Researcher: The target is the WH1 domain of Dictyostelium discoideum Suppressor of Mek1: MEPLRKRVKVYQLDNSGKWDDKGTGHVSCIYVDALCAMGLIVRSESDNSVILQTRLSAEDIYQKQQDSLIVWTEPDSQLDLALSFQDSLGCQDIWENILQY

The starting antibody Fv is: VH: QVQLVQSGAEVKKPGSSVKVSCKASGGTFSNDDIHWVRQAPGQGLEWIGRIGFDLGTTNYNQKFKGRATITADKSTSTAYMELSSLRSEDTAVYYCARLTILFDPERAYWGQGTLVTVSS VL: QIQLTQSPSSLSASVGDRVTITCSASSSSRFLYWYQQKPGKAPKAWIYYISNLASGVPSRFSGSGSGTDYTLTISSLQPEDFATYYCQQIYNDIATFGGGTKVEIK

The predicted pose of the binder on its target:
Amino acid sequence: MEPLRKRVKVYQLDNSGKWDDKGTGHVSCIYVDALCAMGLIVRSESDNSVILQTRLSAEDIYQKQQDSLIVWTEPDSQLDLALSFQDSLGCQDIWENILQY
Amino acid sequence: QVQLVQSGAEVKKPGSSVKVSCKASGGTFSNDDIHWVRQAPGQGLEWIGRIGFDLGTTNYNQKFKGRATITADKSTSTAYMELSSLRSEDTAVYYCARLTILFDPERAYWGQGTLVTVSS
Amino acid sequence: QIQLTQSPSSLSASVGDRVTITCSASSSSRFLYWYQQKPGKAPKAWIYYISNLASGVPSRFSGSGSGTDYTLTISSLQPEDFATYYCQQIYNDIATFGGGTKVEIK
Repeated sequence: MEPLRKRVKVYQLDNSGKWDDKGTGHVSCIYVDALCAMGLIVRSESDNSVILQTRLSAEDIYQKQQDSLIVWTEPDSQLDLALSFQDSLGCQDIWENILQY
Repeated sequence: QVQLVQSGAEVKKPGSSVKVSCKASGGTFSNDDIHWVRQAPGQGLEWIGRIGFDLGTTNYNQKFKGRATITADKSTSTAYMELSSLRSEDTAVYYCARLTILFDPERAYWGQGTLVTVSS
Repeated sequence: QIQLTQSPSSLSASVGDRVTITCSASSSSRFLYWYQQKPGKAPKAWIYYISNLASGVPSRFSGSGSGTDYTLTISSLQPEDFATYYCQQIYNDIATFGGGTKVEIK
């Protein structure tokens, strides 16, 4: 189903080397007015709040791993972030959007 | 709990092929990658390639592209690595491995290794 | 493609010595790992994400990194630490190993 395809958990690596679960939501790759740029947005499936909003950077900061993960380090904050897709095809779709940027 | 069990040692002639199997048991296997790594006598570790069980995607070390073929049978949780046009330099222990994954990084699992000897 | 250069290729030290092994990468990454391998055995996970010890690894081991230079340190070498150590990175599911460092006890 399309909603499940884009379903992700957002993770942030903490100082102890553990990935902190920031929540579950749906990811979109769209133009974001607040960023004045294309971005990745994850909205919580529980309350529609924004879990993640980040400007797309050059594709070479992103990695795709194990068909279901997109991982990167935010250039400014140096935070390590990951999207864990429930559906590997959703990961592929978002990855293709990233490569087009 | 995850174990990777490989097929037994093989002796091959130059120019032939070898196919090594790697069966995974225990744990969750369907989303894990299997990597193939070899080690010639007295030498370091050399990555051959990987396969993902879910989509069957593969990546190969360019050195082995054209000679190595990595496949998987999801129904039996078994991965295979076939190396063709064998030469004496291919004599090595061949490992399958679940290398470090993002959310469980300390759980790298290696098979017991399969010795492949290529001799004239 | 990531390249990893380990040094030294081998070393010999006495029990109780401080040992440092280096790994120089062509690019920096959080995803740098160390493995320990004993003769006749498959490698074991040892250090992950540069500095985190795998379960069961003695506290005399530590890992660090600065830029593209990474180190594994043994603060007080013990006889059971005789082994070869490999650094490794993964980038887009491609794994790269360093050449290894063989640690021998005098």

How does it sit?

Modeller: All structures and binding effects here are computed, not measured. Numbering is sequential along each chain, and binder residues are labelled VH or VL.

VH Leu102 and Phe103 cover a hydrophobic patch around target Trp19 and Leu69, flanked by VL Phe31 and Tyr49. VL residues 91 to 93 follow the target from Gln63 to Gln66. VH Asp54 and Thr57 hydrogen-bond to target Ser88 and Asp67 respectively, while VL Arg30 forms a salt bridge with target Asp80.

Researcher: Could VH F103M with VL Y49V and N92V cost the binder some grip?

Modeller: Yes, the predicted grip loosens greatly. VH Met103 misses target Ser84, VL Val49 no longer reaches target Trp19, and VL Val92 cannot make asparagine's hydrogen bond to the target's Lys64 backbone. Any of these losses may contribute.

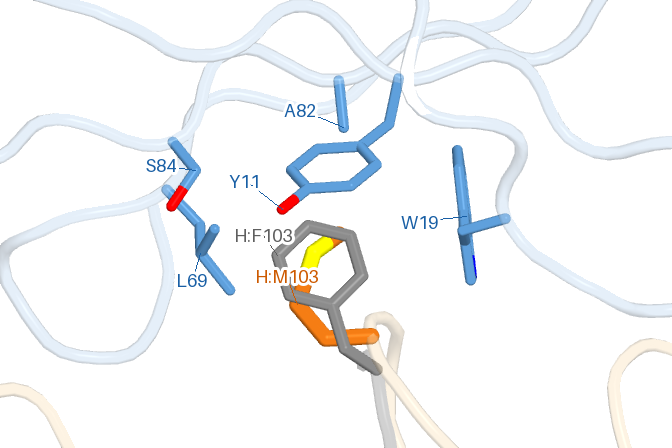
VH F103M near target Tyr11, Trp19 and Leu69, with the old side chain gray, the new orange and target residues blue. Throughout, dashed lines are the polar contacts of just the one model drawn; the text goes by what most predictions agree on, which may be fewer bonds.

Researcher: Does the mutant with VH F103I, VL F31Q and VL N92Q gain or lose affinity?

Modeller: It probably loses predicted affinity. VH Ile103 gives up target Leu69 and Ser84, and VL Gln31 trades packing against target Gln63 and Val71 for a hydrogen bond to Gln65. VL Gln92 keeps its position's hydrogen bonds, so lost aromatic packing seems the likelier cause.

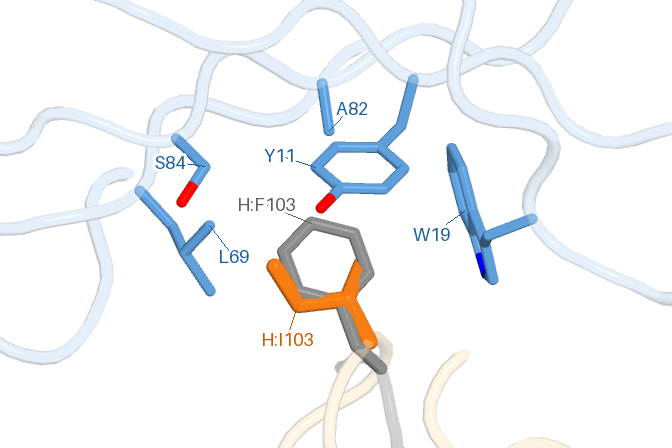
VH F103I near target Tyr11, Trp19, Leu69 and Ser84.

Researcher: Is VH D33N enhancing, neutral or detrimental for affinity?

Modeller: Enhancing, by prediction, and it becomes the running best. Both side chains rest against target Gln66, so the contacts don't explain the gain. Removing a negative charge near target Asp67 may help.

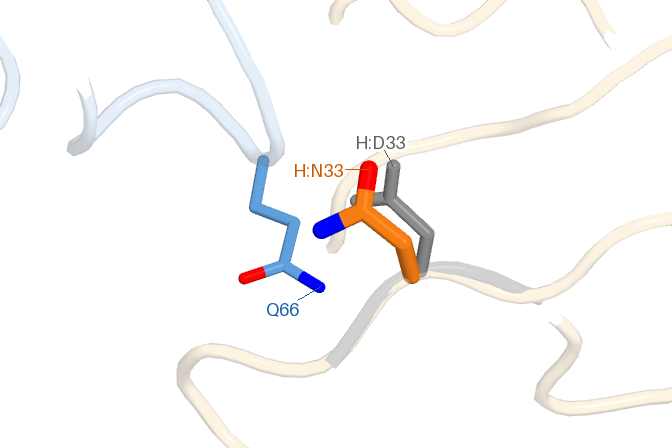
VH D33N beside target Gln66.

Researcher: Could VH N33D and L102I with VL D93N weaken the grip?

Modeller: No, the modelled grip stays about the same, and the running best stands. VH Ile102 keeps leucine's contacts and adds target Val71, while VL Asn93 removes a like charge near target Asp67. These might offset the returning VH Asp33.

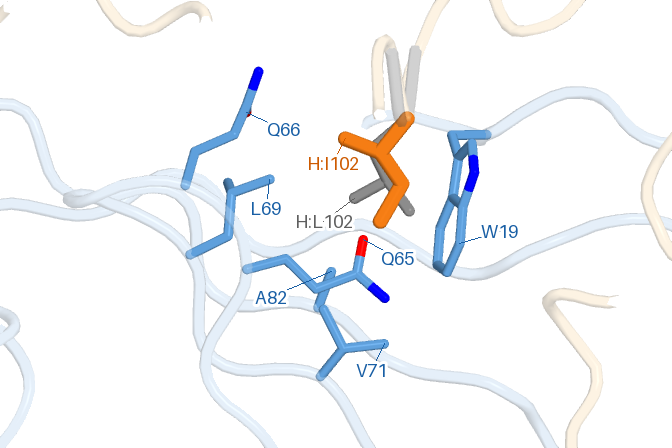
VH L102I among target Trp19, Leu69 and Val71.

Researcher: Does VH R50Y with VL S29N and N52H gain or lose affinity against the running best?

Modeller: It gains predicted affinity, and all three replacements carry forward. VL Asn29 hydrogen-bonds to target Gln63, which serine only grazed, and the larger VL His52 ring settles against target Ser16 and Gly17. VH Tyr50 surrenders a salt bridge with target Asp67 and finds no lasting contact. The VL gains plausibly outweigh that loss, though this mutant cannot apportion credit.

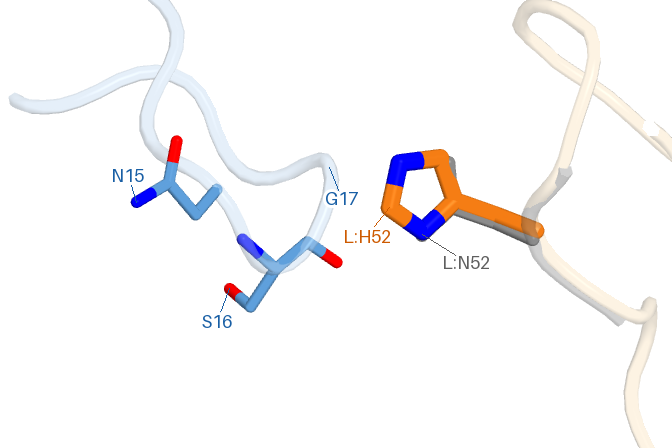
VL N52H beside target Asn15, Ser16 and Gly17.

Researcher: How would you classify VL Y49F?

Modeller: Detrimental to predicted affinity. The ring still lies against target Leu13 and Trp19, but without the hydroxyl its hydrogen bond to Trp19 disappears. VH Leu102 also loses its backbone bond to that residue, suggesting that the hydroxyl helps seat the neighbouring loop.

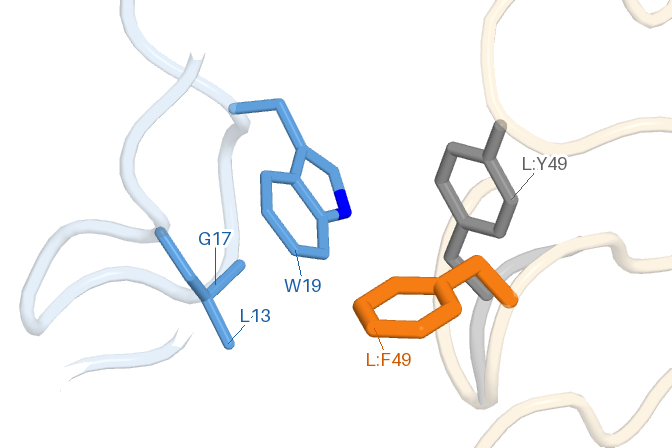
VL Y49F near target Leu13 and Trp19, with the old binder laid onto the new pose.

Researcher: Could VH N33D alone cost some grip?

Modeller: Yes, the computed grip loosens sharply. VH Asp33 still touches target Gln66 but sits near the negative Asp67, and VH Leu102 loses its hold on target Trp19. Repulsion is a reasonable inference. The earlier combination that tolerated this replacement still had VH Arg50 and lacked the charge of VL Asp93, which may have cushioned it.

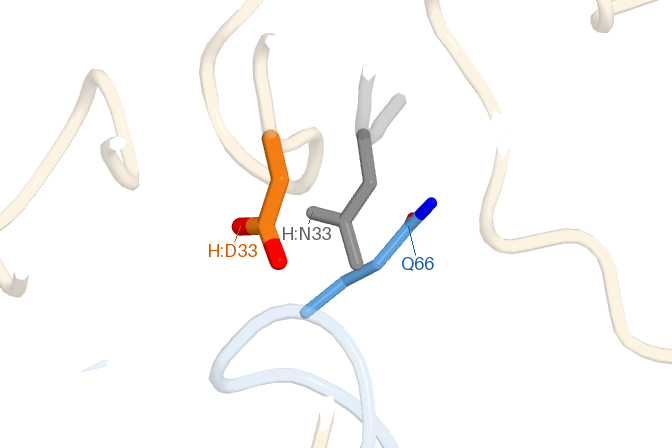
VH N33D beside target Gln66.

Researcher: Does combining VL N29S, R30N and H52N raise or lower affinity?

Modeller: It lowers predicted affinity. VL Ser29 drops the hydrogen bond to target Gln63, and VL Asn52 only skims target Ser16 and Gly17. VL Asn30 leaves target Leu13 and reduces the Asp80 salt bridge to a hydrogen bond. All three contacts thin together, so none can be singled out.

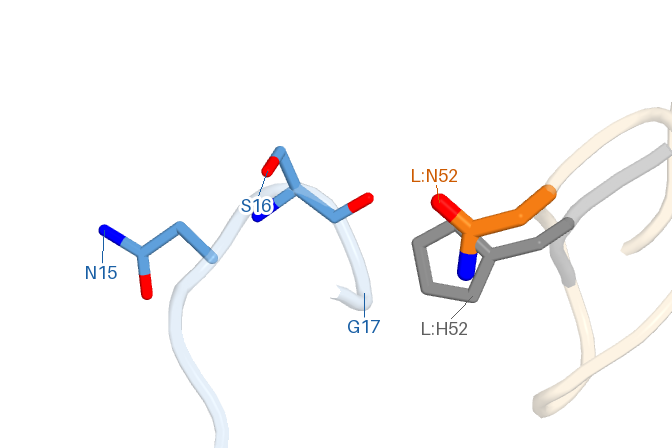
VL H52N beside target Asn15, Ser16 and Gly17.

Researcher: Classify VH D54E with VL H52N and D93N: enhancing, neutral or detrimental?

Modeller: Probably detrimental, as modelled. The longer VH Glu54 keeps its bond to target Ser88 but brings its charge near Asp87. VL Asn52 again makes scant contact, while VL Asn93 keeps its position's contacts and adds packing against target Gln66. Repulsion or the missing histidine could be responsible.

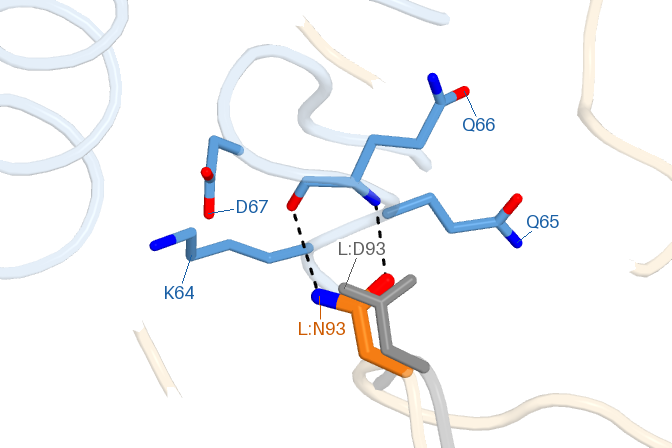
VL D93N near target Gln65, Gln66 and Asp67.

Researcher: Could VL F31Y loosen the hold?

Modeller: No, the predicted hold is about the same, and phenylalanine stays. Either ring lies against target Gln63 and Val71, and the added hydroxyl finds no target partner.

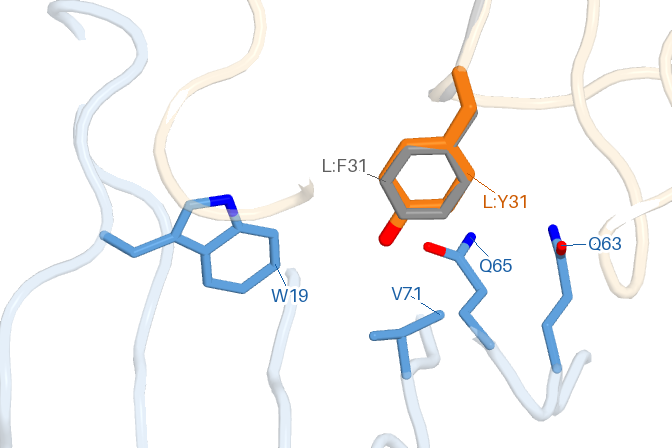
VL F31Y near target Gln63 and Val71.

Researcher: Does VH F103W with VL Y91L and N92S gain or lose affinity?

Modeller: It loses predicted affinity, and the pose shifts. VH Trp103 leaves target Tyr11, Trp19 and Leu69 for a surface including Val8, Lys9 and Phe85. VL Leu91 loses a hydrogen bond to the target's Asp60 backbone, and VL Ser92 loses those to target Gln63 and Lys64. Tryptophan may be too bulky for the original site, or weaker VL anchoring may let the binder slide.

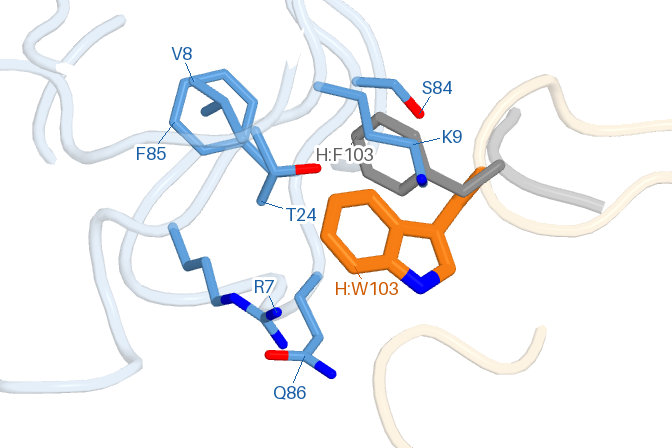
VH F103W near target Val8, Lys9 and Phe85, with the old binder laid onto the new pose.

Researcher: How does VL N92E rate for affinity?

Modeller: Strongly detrimental in the prediction. Its backbone bond and packing with target Gln63 survive, but the bond to the Lys64 backbone goes. Asparagine's amide can donate a hydrogen bond and charged glutamate cannot, which may explain the loss. VH Leu102 and Phe103 also shed contacts with the hydrophobic patch.

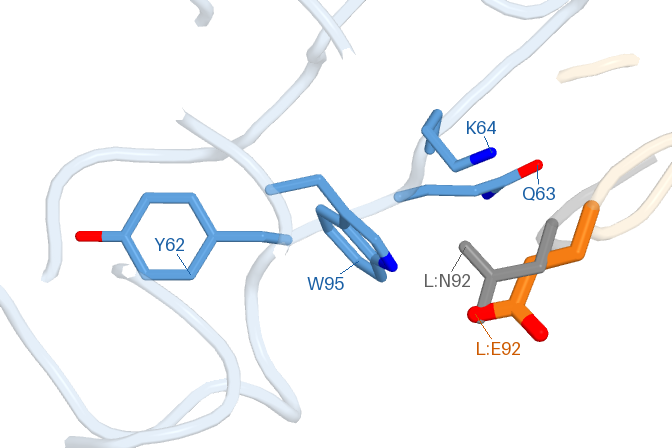
VL N92E near target Tyr62, Gln63 and Lys64.

Researcher: Could VL H52L cost the binder some grip?

Modeller: Yes, the expected grip loosens. Leucine loses target Ser16 and only brushes Gly17, and VH Leu102 again sheds contacts. Since asparagine also makes little contact here, histidine's flat, polar ring seems to fit this turn better than either.

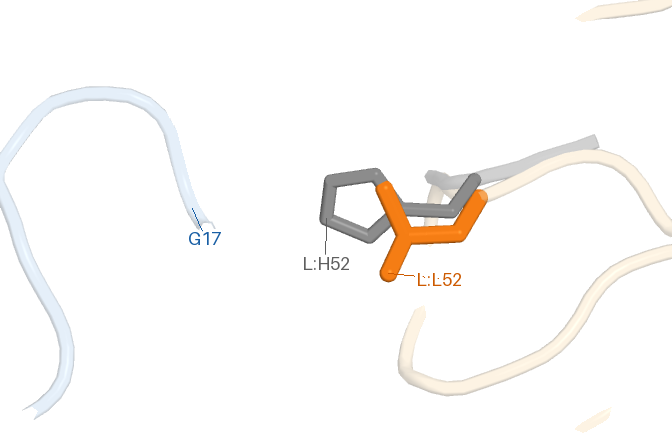
VL H52L near target Gly17, with the old binder laid onto the new pose.

Researcher: Does VL Y91H gain or lose affinity against the running best?

Modeller: It gains slightly in predicted affinity and is kept. Histidine still leans on target Gln63 and now hydrogen-bonds to it, replacing tyrosine's bond to the Asp60 backbone. VH Ile101 also meets target Gln66. The shorter ring may place its polar atoms better for this glutamine.

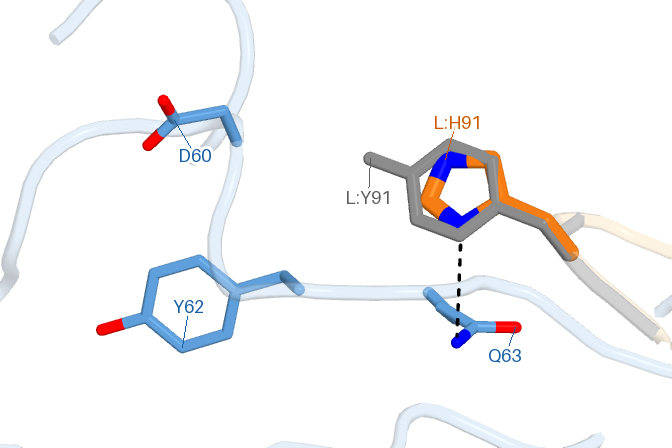
VL Y91H near target Asp60, Tyr62 and Gln63.

Researcher: Which design is best overall?

Modeller: The one carrying VH D33N and R50Y with VL S29N, N52H and Y91H. It is predicted to bind far better than the start, with a confidently modelled interface: VH: QVQLVQSGAEVKKPGSSVKVSCKASGGTFSNDNIHWVRQAPGQGLEWIGYIGFDLGTTNYNQKFKGRATITADKSTSTAYMELSSLRSEDTAVYYCARLTILFDPERAYWGQGTLVTVSS VL: QIQLTQSPSSLSASVGDRVTITCSASSSNRFLYWYQQKPGKAPKAWIYYISHLASGVPSRFSGSGSGTDYTLTISSLQPEDFATYYCQQIHNDIATFGGGTKVEIK

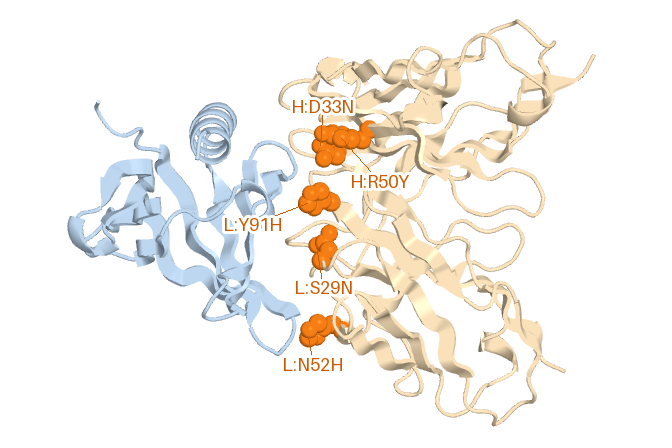
The final complex, with the target pale blue, the binder pale orange and side chains that differ from the start as orange spheres.

Researcher: What does this target want from a binder?

Modeller: The predictions favor a hydrophobic centre edged with well-placed hydrogen bonds. VH Leu102 and Phe103 cover the target's Trp19 patch, with VL Tyr49 supplying a hydroxyl and VL position 31 accepting phenylalanine or tyrosine. Around target Gln63 and Lys64, they favor polar partners: VL Asn92 especially, His91 modestly, and perhaps Asn29. VL His52 suits the target's Ser16 turn, and VL Arg30 pairs with target Asp80, though its contribution is not isolated.

They disfavor acidic side chains at VL 92 and at VH 33, near target Asp67, as well as removing the VL Tyr49 hydroxyl or the VL His52 ring. Replacing VH Phe103 also looks risky, although that evidence comes only from combined replacements.